Q: How can a small protein grip a surface where hydrophobic side chains sit among arginines and an aspartate, covering the greasy parts without stranding a charge? That is the problem at this site on a GntR family transcriptional regulator from Planctomycetota.

The target sequence: MYLHLDHQSGEPIYRQIVEQIKFKIACGQLVPADRLPSIRELAGQLKVNPRTVVQAYDELQSGGLVVCKQGQGVFITDNHGAMPAGLRRKAIEDLIKRTLAETSRLGADVSEVRRIFEEVAKEMGAGK

The starting minibinder, 64 residues long: DDDDDDDDNDEEEREYDRKLLEAFDLWEDGGPREAALKIAEQMPEEQRERFLAFYRRFYGEDDE

Folding the sequences together gives this model.
Amino acid sequence: MYLHLDHQSGEPIYRQIVEQIKFKIACGQLVPADRLPSIRELAGQLKVNPRTVVQAYDELQSGGLVVCKQGQGVFITDNHGAMPAGLRRKAIEDLIKRTLAETSRLGADVSEVRRIFEEVAKEMGAGK
Amino acid sequence: DDDDDDDDNDEEEREYDRKLLEAFDLWEDGGPREAALKIAEQMPEEQRERFLAFYRRFYGEDDE
């Protein structure tokens, strides 16, 4: 599992793990019944403390996105026939925020980004 | 967040992480609950309470 963690962002690492797993669920990279890495595997891959992974998985379980099965591991919940509206909304918001951060580095203000967004959206809609 | 401020607890925190990992390996392998609880007994009381709170969630005995 490839997650991009920013140890210097000020955002807690466990929250970054949670948000990126939510994003993978929202975009279909993780589907119901998929097994998440073990606590040992993910902590080793991300070079984070095991307690950070436990906290992240605990939050995902509390949010109803995964189930923990003793002797088997942690799995994406198969009751998500459709992604919950809040999860989908959050995923869209995060994409937009990331885009605005990148375009700000290019010197674009929000008005310019909005104009370009509408142009790109028309091109993608016209190309159905 | 307190872990970043406390170099004096570095050995204690590494030991906690090792024990946590050992206990959750047992959980994932279907090991007996008593083996994981014995690991918790080896922790300082404060760390033991943190461990037990997480561990019980994964066993489903205390979802509150």

A: Every structure and outcome here is a computational estimate, and none has been measured. Initially, the binder's first and third helices cover target Ile39, Pro50, Val54 and Cys68, with salt bridges to target Arg40, Arg51 and Asp58. Each candidate is made from, and compared with, the best design so far, the incumbent.

Q: What happens with the binder substitutions p.Glu13Met, p.Phe54Ala and p.Phe58Thr?

A: In helix 1, Glu13 pairs with target Arg51. In helix 3, Phe54 touches target Val54 and Asp58, and Phe58 meets target Val54, Tyr57 and Cys68. The candidate underperforms in silico. It has no reliable docked position, perhaps because two aromatic rings are gone.

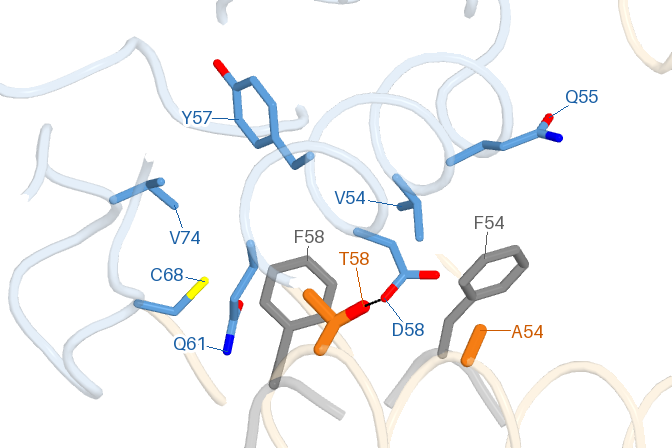
Binder p.Phe58Thr and p.Phe54Ala near target Val54, Tyr57 and Asp58, with old side chains gray, new ones orange and target residues blue. Each close-up shows one of several predicted models, with close polar atoms joined by dashes; some don't hold up in repeat predictions, and the text doesn't count them.

Q: And p.Leu21Glu, p.Phe24Trp and p.Asp25Glu?

A: Along helix 1, Leu21 lies against target Ile39, Arg40 and Pro50, Phe24 covers target Ile39 and Val54, and Asp25 pairs with target Arg40. This also underperforms in silico. Its placement is uncertain; a carboxylate facing hydrophobic surface is one plausible cause.

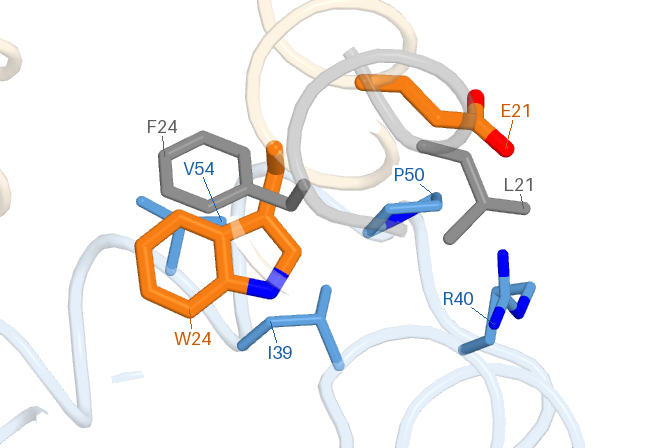
Binder p.Leu21Glu and p.Phe24Trp beside target Ile39, Arg40, Pro50 and Val54.

Q: What about p.Phe24Tyr, p.Asp25Trp and p.Glu28Ser?

A: Binder Phe24 and Asp25 make those same contacts, while Glu28 rests on target Ser38. The candidate underperforms badly in silico. No dependable complex emerges, possibly because two acids disappear near a basic patch.

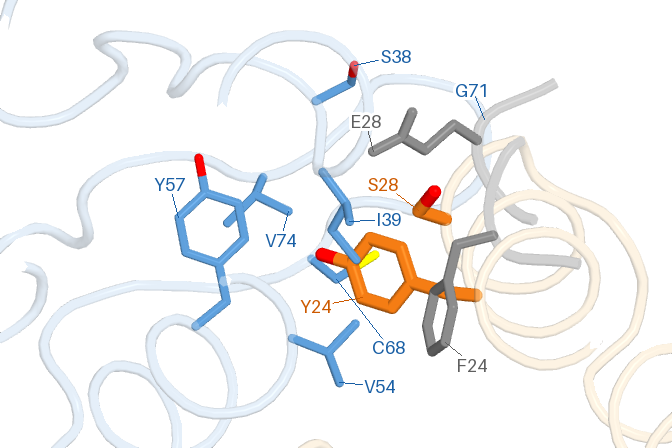
Binder p.Glu28Ser and p.Phe24Tyr with target Ser38, Ile39 and Val54.

Q: How do p.Leu20Ile, p.Trp27Lys and p.Arg57Ala fare?

A: Leu20 touches target Pro50, Arg51 and Val54, Trp27 lies across the target's strand region from Cys68 to Val74, and Arg57 pairs with target Asp58. In silico, the set underperforms by a wide margin. Its contacts cannot be trusted, but losing the broad indole surface may contribute.

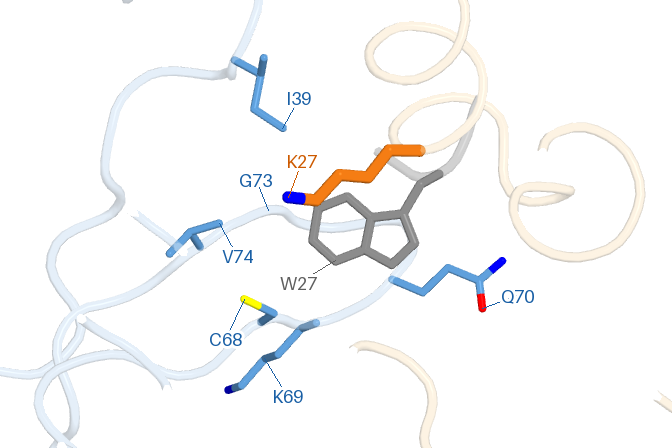
Binder p.Trp27Lys, overlaid on the earlier pose, near target Cys68, Gln70 and Val74.

Q: What of p.Tyr16Phe, p.Arg18Glu and p.Phe54Trp?

A: In helix 1, Tyr16 leans on target Arg51 and Arg18 has no consistent partner. Binder Phe54 touches target Val54 and Asp58. This candidate greatly outperforms the start in silico and becomes the incumbent.

Trp54 keeps both neighbours and also reaches target Arg51 and Gln55. Binder Phe16 and Glu18 make no lasting contact, and Leu20 loses target Pro50. The larger ring probably covers more of the target helix, while Glu18 may suit the nearby positive charge, but their contributions cannot be separated.

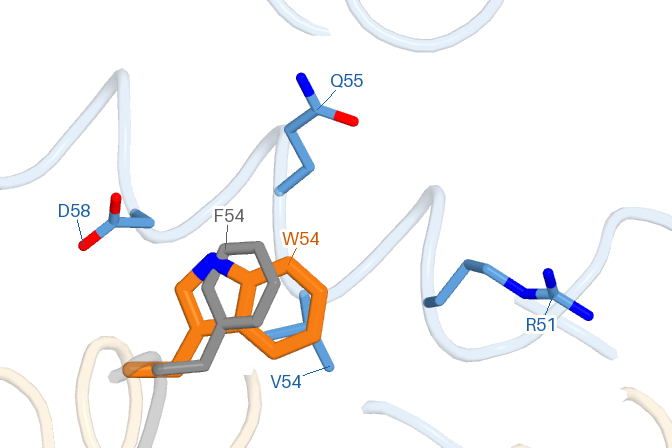
Binder p.Phe54Trp against target Arg51, Val54, Gln55 and Asp58.

Q: From there, what do p.Glu13Leu, p.Trp54Gly and p.Arg57His do?

A: Glu13 contacts target Arg51, Trp54 spans the patch just described, and Arg57 engages target Asp58 and Gln61. The result underperforms heavily in silico. It finds no convincing fit, plausibly because glycine removes the ring and weakens the helix, while histidine is mostly uncharged.

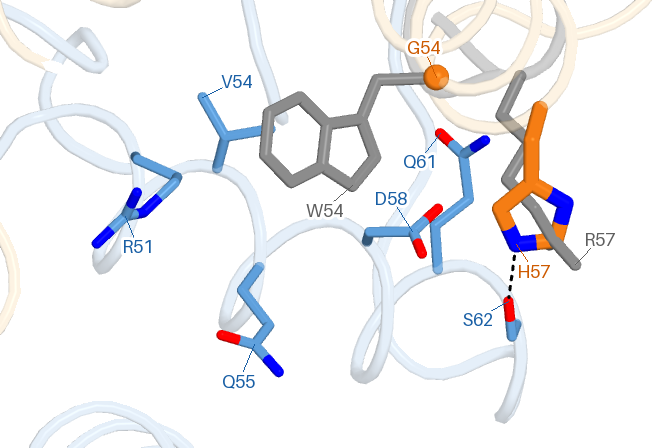
Binder p.Arg57His and p.Trp54Gly near target Val54, Asp58 and Gln61.

Q: And p.Leu21Ile, p.Trp54Arg and p.Tyr59Trp?

A: Leu21 sits against target Ile39, Arg40 and Pro50, Trp54 against the target helix around Val54, and Tyr59 against target Gln70. This strongly underperforms in silico. The docking is unresolved, though an arginine placed beside target Arg51 could trade packing for repulsion.

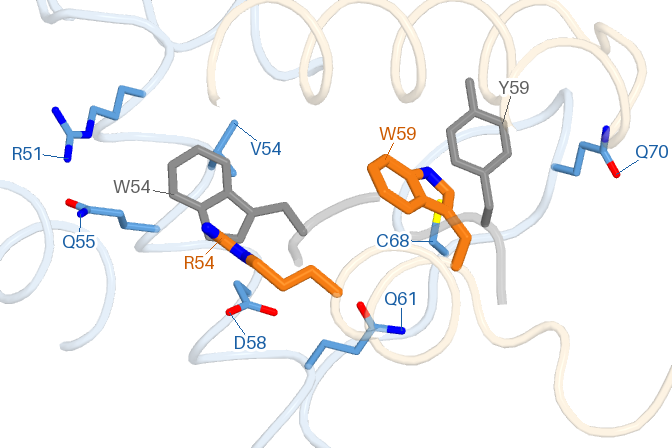
Binder p.Trp54Arg and p.Tyr59Trp with target Arg51, Asp58 and Gln70.

Q: What comes of p.Asp17Tyr, p.Phe24Met and p.Arg57Asn?

A: Asp17 touches target Pro50 and pairs with target Arg51, Phe24 covers target Ile39 and Val54, and Arg57 pairs with target Asp58. The candidate underperforms severely in silico. No clear arrangement is predicted; removing a salt bridge from each of two helices may be too costly.

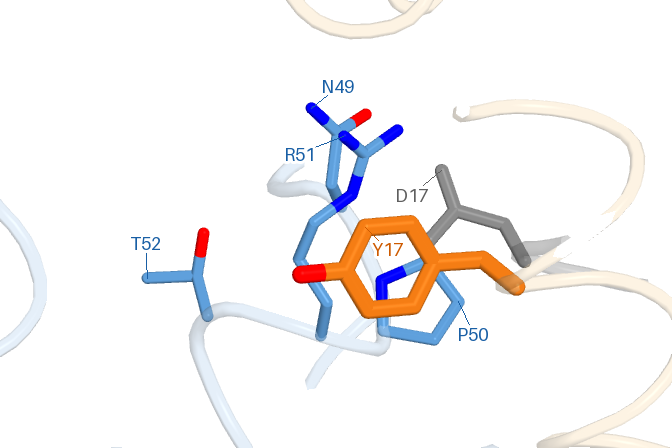
Binder p.Asp17Tyr, overlaid on the earlier pose, near target Pro50 and Arg51.

Q: How about p.Glu13Lys, p.Asp25Ala and p.Glu28Lys?

A: These acids meet target Arg51, Arg40 and Arg35 respectively, the latter two through salt bridges. In silico, the candidate greatly underperforms. It cannot be placed with confidence, which would fit lysines being repelled by an arginine-rich surface.

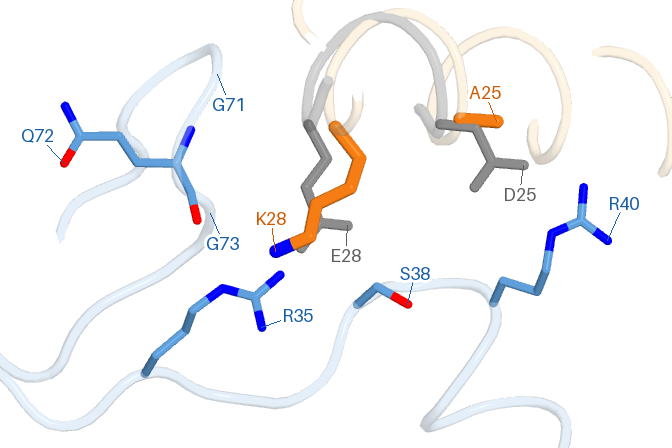
Binder p.Glu28Lys and p.Asp25Ala, overlaid on the earlier pose, near target Arg35, Ser38 and Arg40.

Q: What follows from p.Leu20Tyr, p.Leu21His and p.Asp25Ser?

A: Leu20 touches target Arg51, Leu21 covers target Ile39, Arg40 and Pro50, and Asp25 pairs with target Arg40. This set underperforms sharply in silico. Its orientation is doubtful, perhaps because more polar rings disturb the packing just as a salt bridge goes.

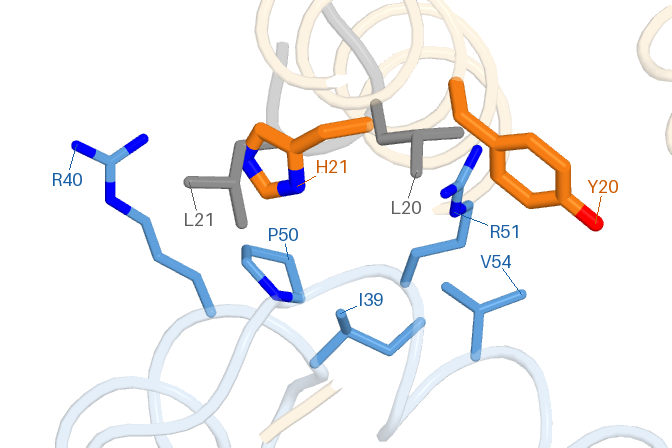
Binder p.Leu21His and p.Leu20Tyr beside target Ile39, Pro50 and Arg51.

Q: And p.Glu13Ala, p.Glu28Leu and p.Phe58Tyr?

A: Glu13 contacts target Arg51; Glu28 meets target Arg35, Ser38 and Gly73; Phe58 nestles among target Val54, Tyr57, Asp58 and Cys68. The candidate underperforms by a large margin in silico. With no trustworthy complex to inspect, an awkwardly buried tyrosine hydroxyl is only one possibility.

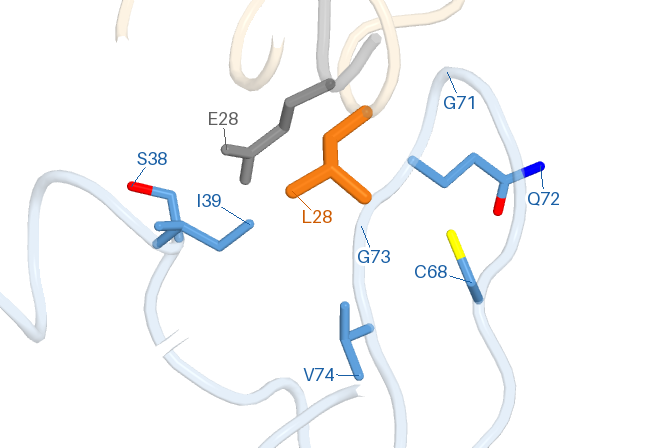
Binder p.Glu28Leu near target Ser38, Ile39 and Gly73.

Q: What about p.Asp17Gln, p.Phe24Tyr and p.Glu28Tyr?

A: The two acids pair with target Arg51 and Arg35, and between them Phe24 covers target Ile39 and Val54. This underperforms badly in silico. No settled placement appears, conceivably because both charge pairs vanish while a hydroxyl enters a hydrophobic contact.

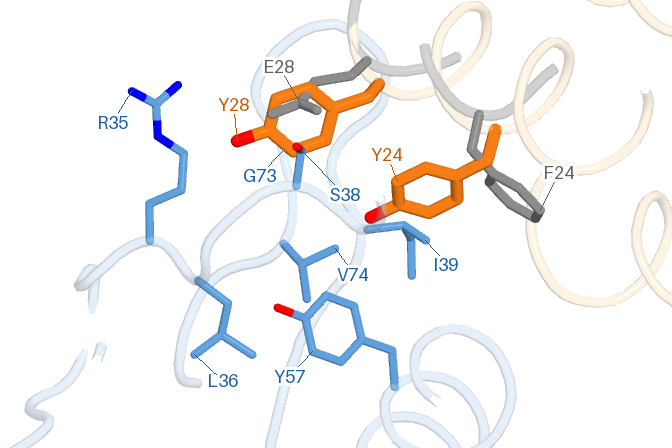
Binder p.Glu28Tyr and p.Phe24Tyr with target Arg35, Ser38 and Ile39.

Q: How do p.Leu21Asp, p.Trp27Glu and p.Phe58Trp fare?

A: Leu21 covers the target's Ile39 and Pro50 patch, Trp27 the target's strand region, and Phe58 the surface around target Tyr57 and Cys68. In silico, the combination underperforms heavily. Its contacts are undetermined, but carboxylates are probably poor replacements for two hydrophobic side chains, since burying charge is costly.

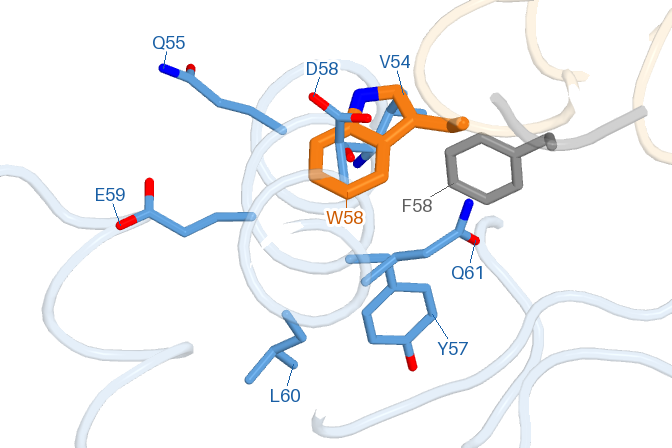
Binder p.Phe58Trp, overlaid on the earlier pose, near target Val54, Tyr57 and Asp58.

Q: What happens with p.Asp3Glu, p.Asp6Glu and p.Asp10Ser?

A: All lie in the binder's acidic N-terminal loop, without consistent target partners. The candidate outperforms the incumbent in silico and replaces it. The new residues make no lasting contacts either, and binder Phe58 loses target Val54, so the contacts do not explain the gain.

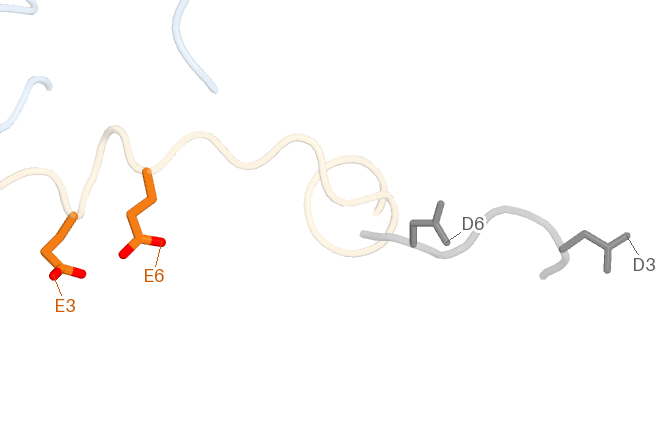
Binder p.Asp3Glu and p.Asp6Glu, with the old binder overlaid on the new pose and no target residue close enough to draw.

Q: And p.Asp5Phe, p.Glu6Gly and p.Phe16Glu?

A: In this incumbent, loop residue Asp5 touches target Ile13, Glu6 has no regular partner, and Phe16 rests on target Arg51. The candidate strongly underperforms in silico.

None of the replacements holds a target contact. Binder Asp17 loses its packing against target Arg51 and its hydrogen bond to that residue's backbone, although Glu18 gains a salt bridge to target Arg40 and Leu20 regains target Pro50. A looser hold around target Arg51 may outweigh those additions.

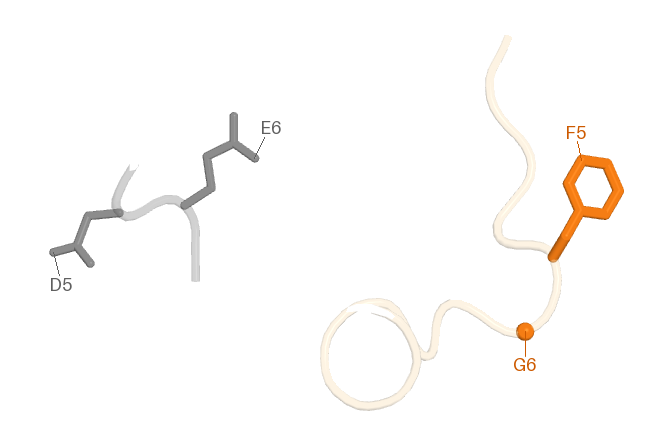
Binder p.Asp5Phe and p.Glu6Gly, with the old binder overlaid on the new pose and no target residue within drawing range.

Q: What of p.Asp2Pro, p.Glu13Ala and p.Glu49Ala?

A: Binder Asp2 in the loop and Glu49 in helix 3 lack stable partners, while Glu13 lies against target Arg51. This outperforms the incumbent in silico, and all three substitutions carry forward.

Binder Pro2 and Ala49 remain unpartnered, and Ala13 only grazes target Arg51. However, binder Asp5 now engages that arginine through packing, a salt bridge and a backbone hydrogen bond. The smaller alanine may make room for the loop, or proline may bias its shape.

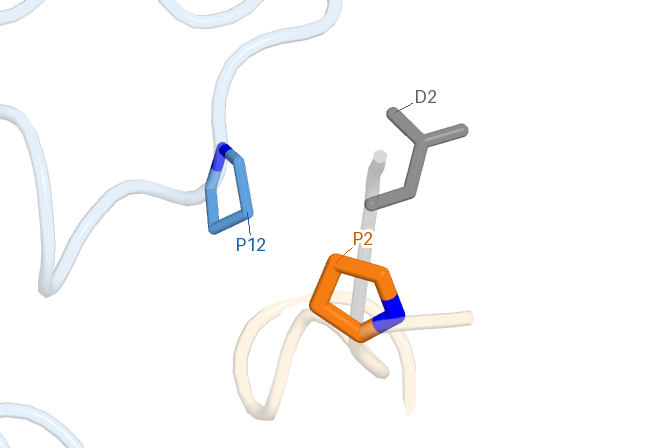
Binder p.Asp2Pro near target Pro12, with the old binder overlaid on the new pose.

Q: How about p.Leu20Ile, p.Glu28Gly and p.Gly31Ala?

A: Leu20 touches target Arg51; Glu28 meets target Arg35, Ser38 and Gly73; Gly31, in a loop, makes a backbone hydrogen bond to target Gln70. The candidate roughly ties in silico, so the incumbent stays.

Binder Ile20 and Ala31 preserve their predecessors' contacts. Gly28 loses the salt bridge and merely brushes target Gly71 and Gln72, while binder Glu6 gains a hydrogen bond to target Asn49. The bridge to target Arg35 therefore seems dispensable here, or its loss is offset.

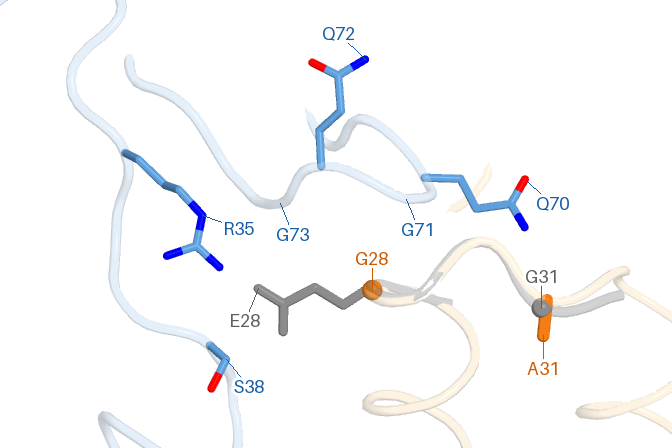
Binder p.Glu28Gly and p.Gly31Ala near target Arg35, Gln70, Gly71 and Gln72.

Q: Where does that leave the design?

A: The best design carries p.Asp2Pro, p.Asp3Glu, p.Asp6Glu, p.Asp10Ser, p.Glu13Ala, p.Tyr16Phe, p.Arg18Glu, p.Glu49Ala and p.Phe54Trp. It greatly outperforms the start in silico, with a confidently predicted interface.

Its sequence: DPEDDEDDNSEEAREFDEKLLEAFDLWEDGGPREAALKIAEQMPEEQRARFLAWYRRFYGEDDE

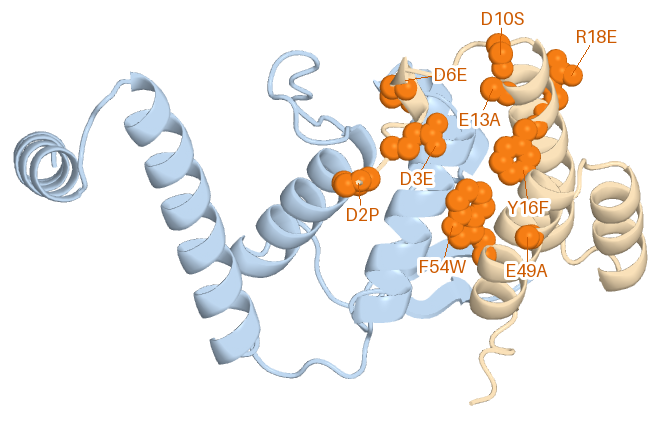
The whole final complex, with the target pale blue, the binder pale orange and side chains that differ from the start as orange spheres.

Q: So what does this target want from a binder?

A: The predictions favor a hydrophobic centre: binder Leu21 and Phe24 over target Ile39, Pro50 and Val54, Trp27 across the target's strand region, Phe58 beside target Cys68, and Trp54 reaching from target Arg51 to Asp58.

Around it, they favor complementary charges, with binder Asp5 and Asp17 at target Arg51, Asp25 at target Arg40, and Arg57 at target Asp58. In the final model, the acidic loop also reaches target Pro12, Ile13 and Asn49. There is some latitude at binder positions 13, 20 and 28, where alanine, isoleucine and glycine respectively are tolerated in certain combinations.

The predictions disfavor candidates that shrink the central aromatics, put charged or more polar groups into the hydrophobic centre, remove several salt bridges, or face the target's arginines with positive charge. Because the substitutions always come in groups, each preference at a single position remains an inference.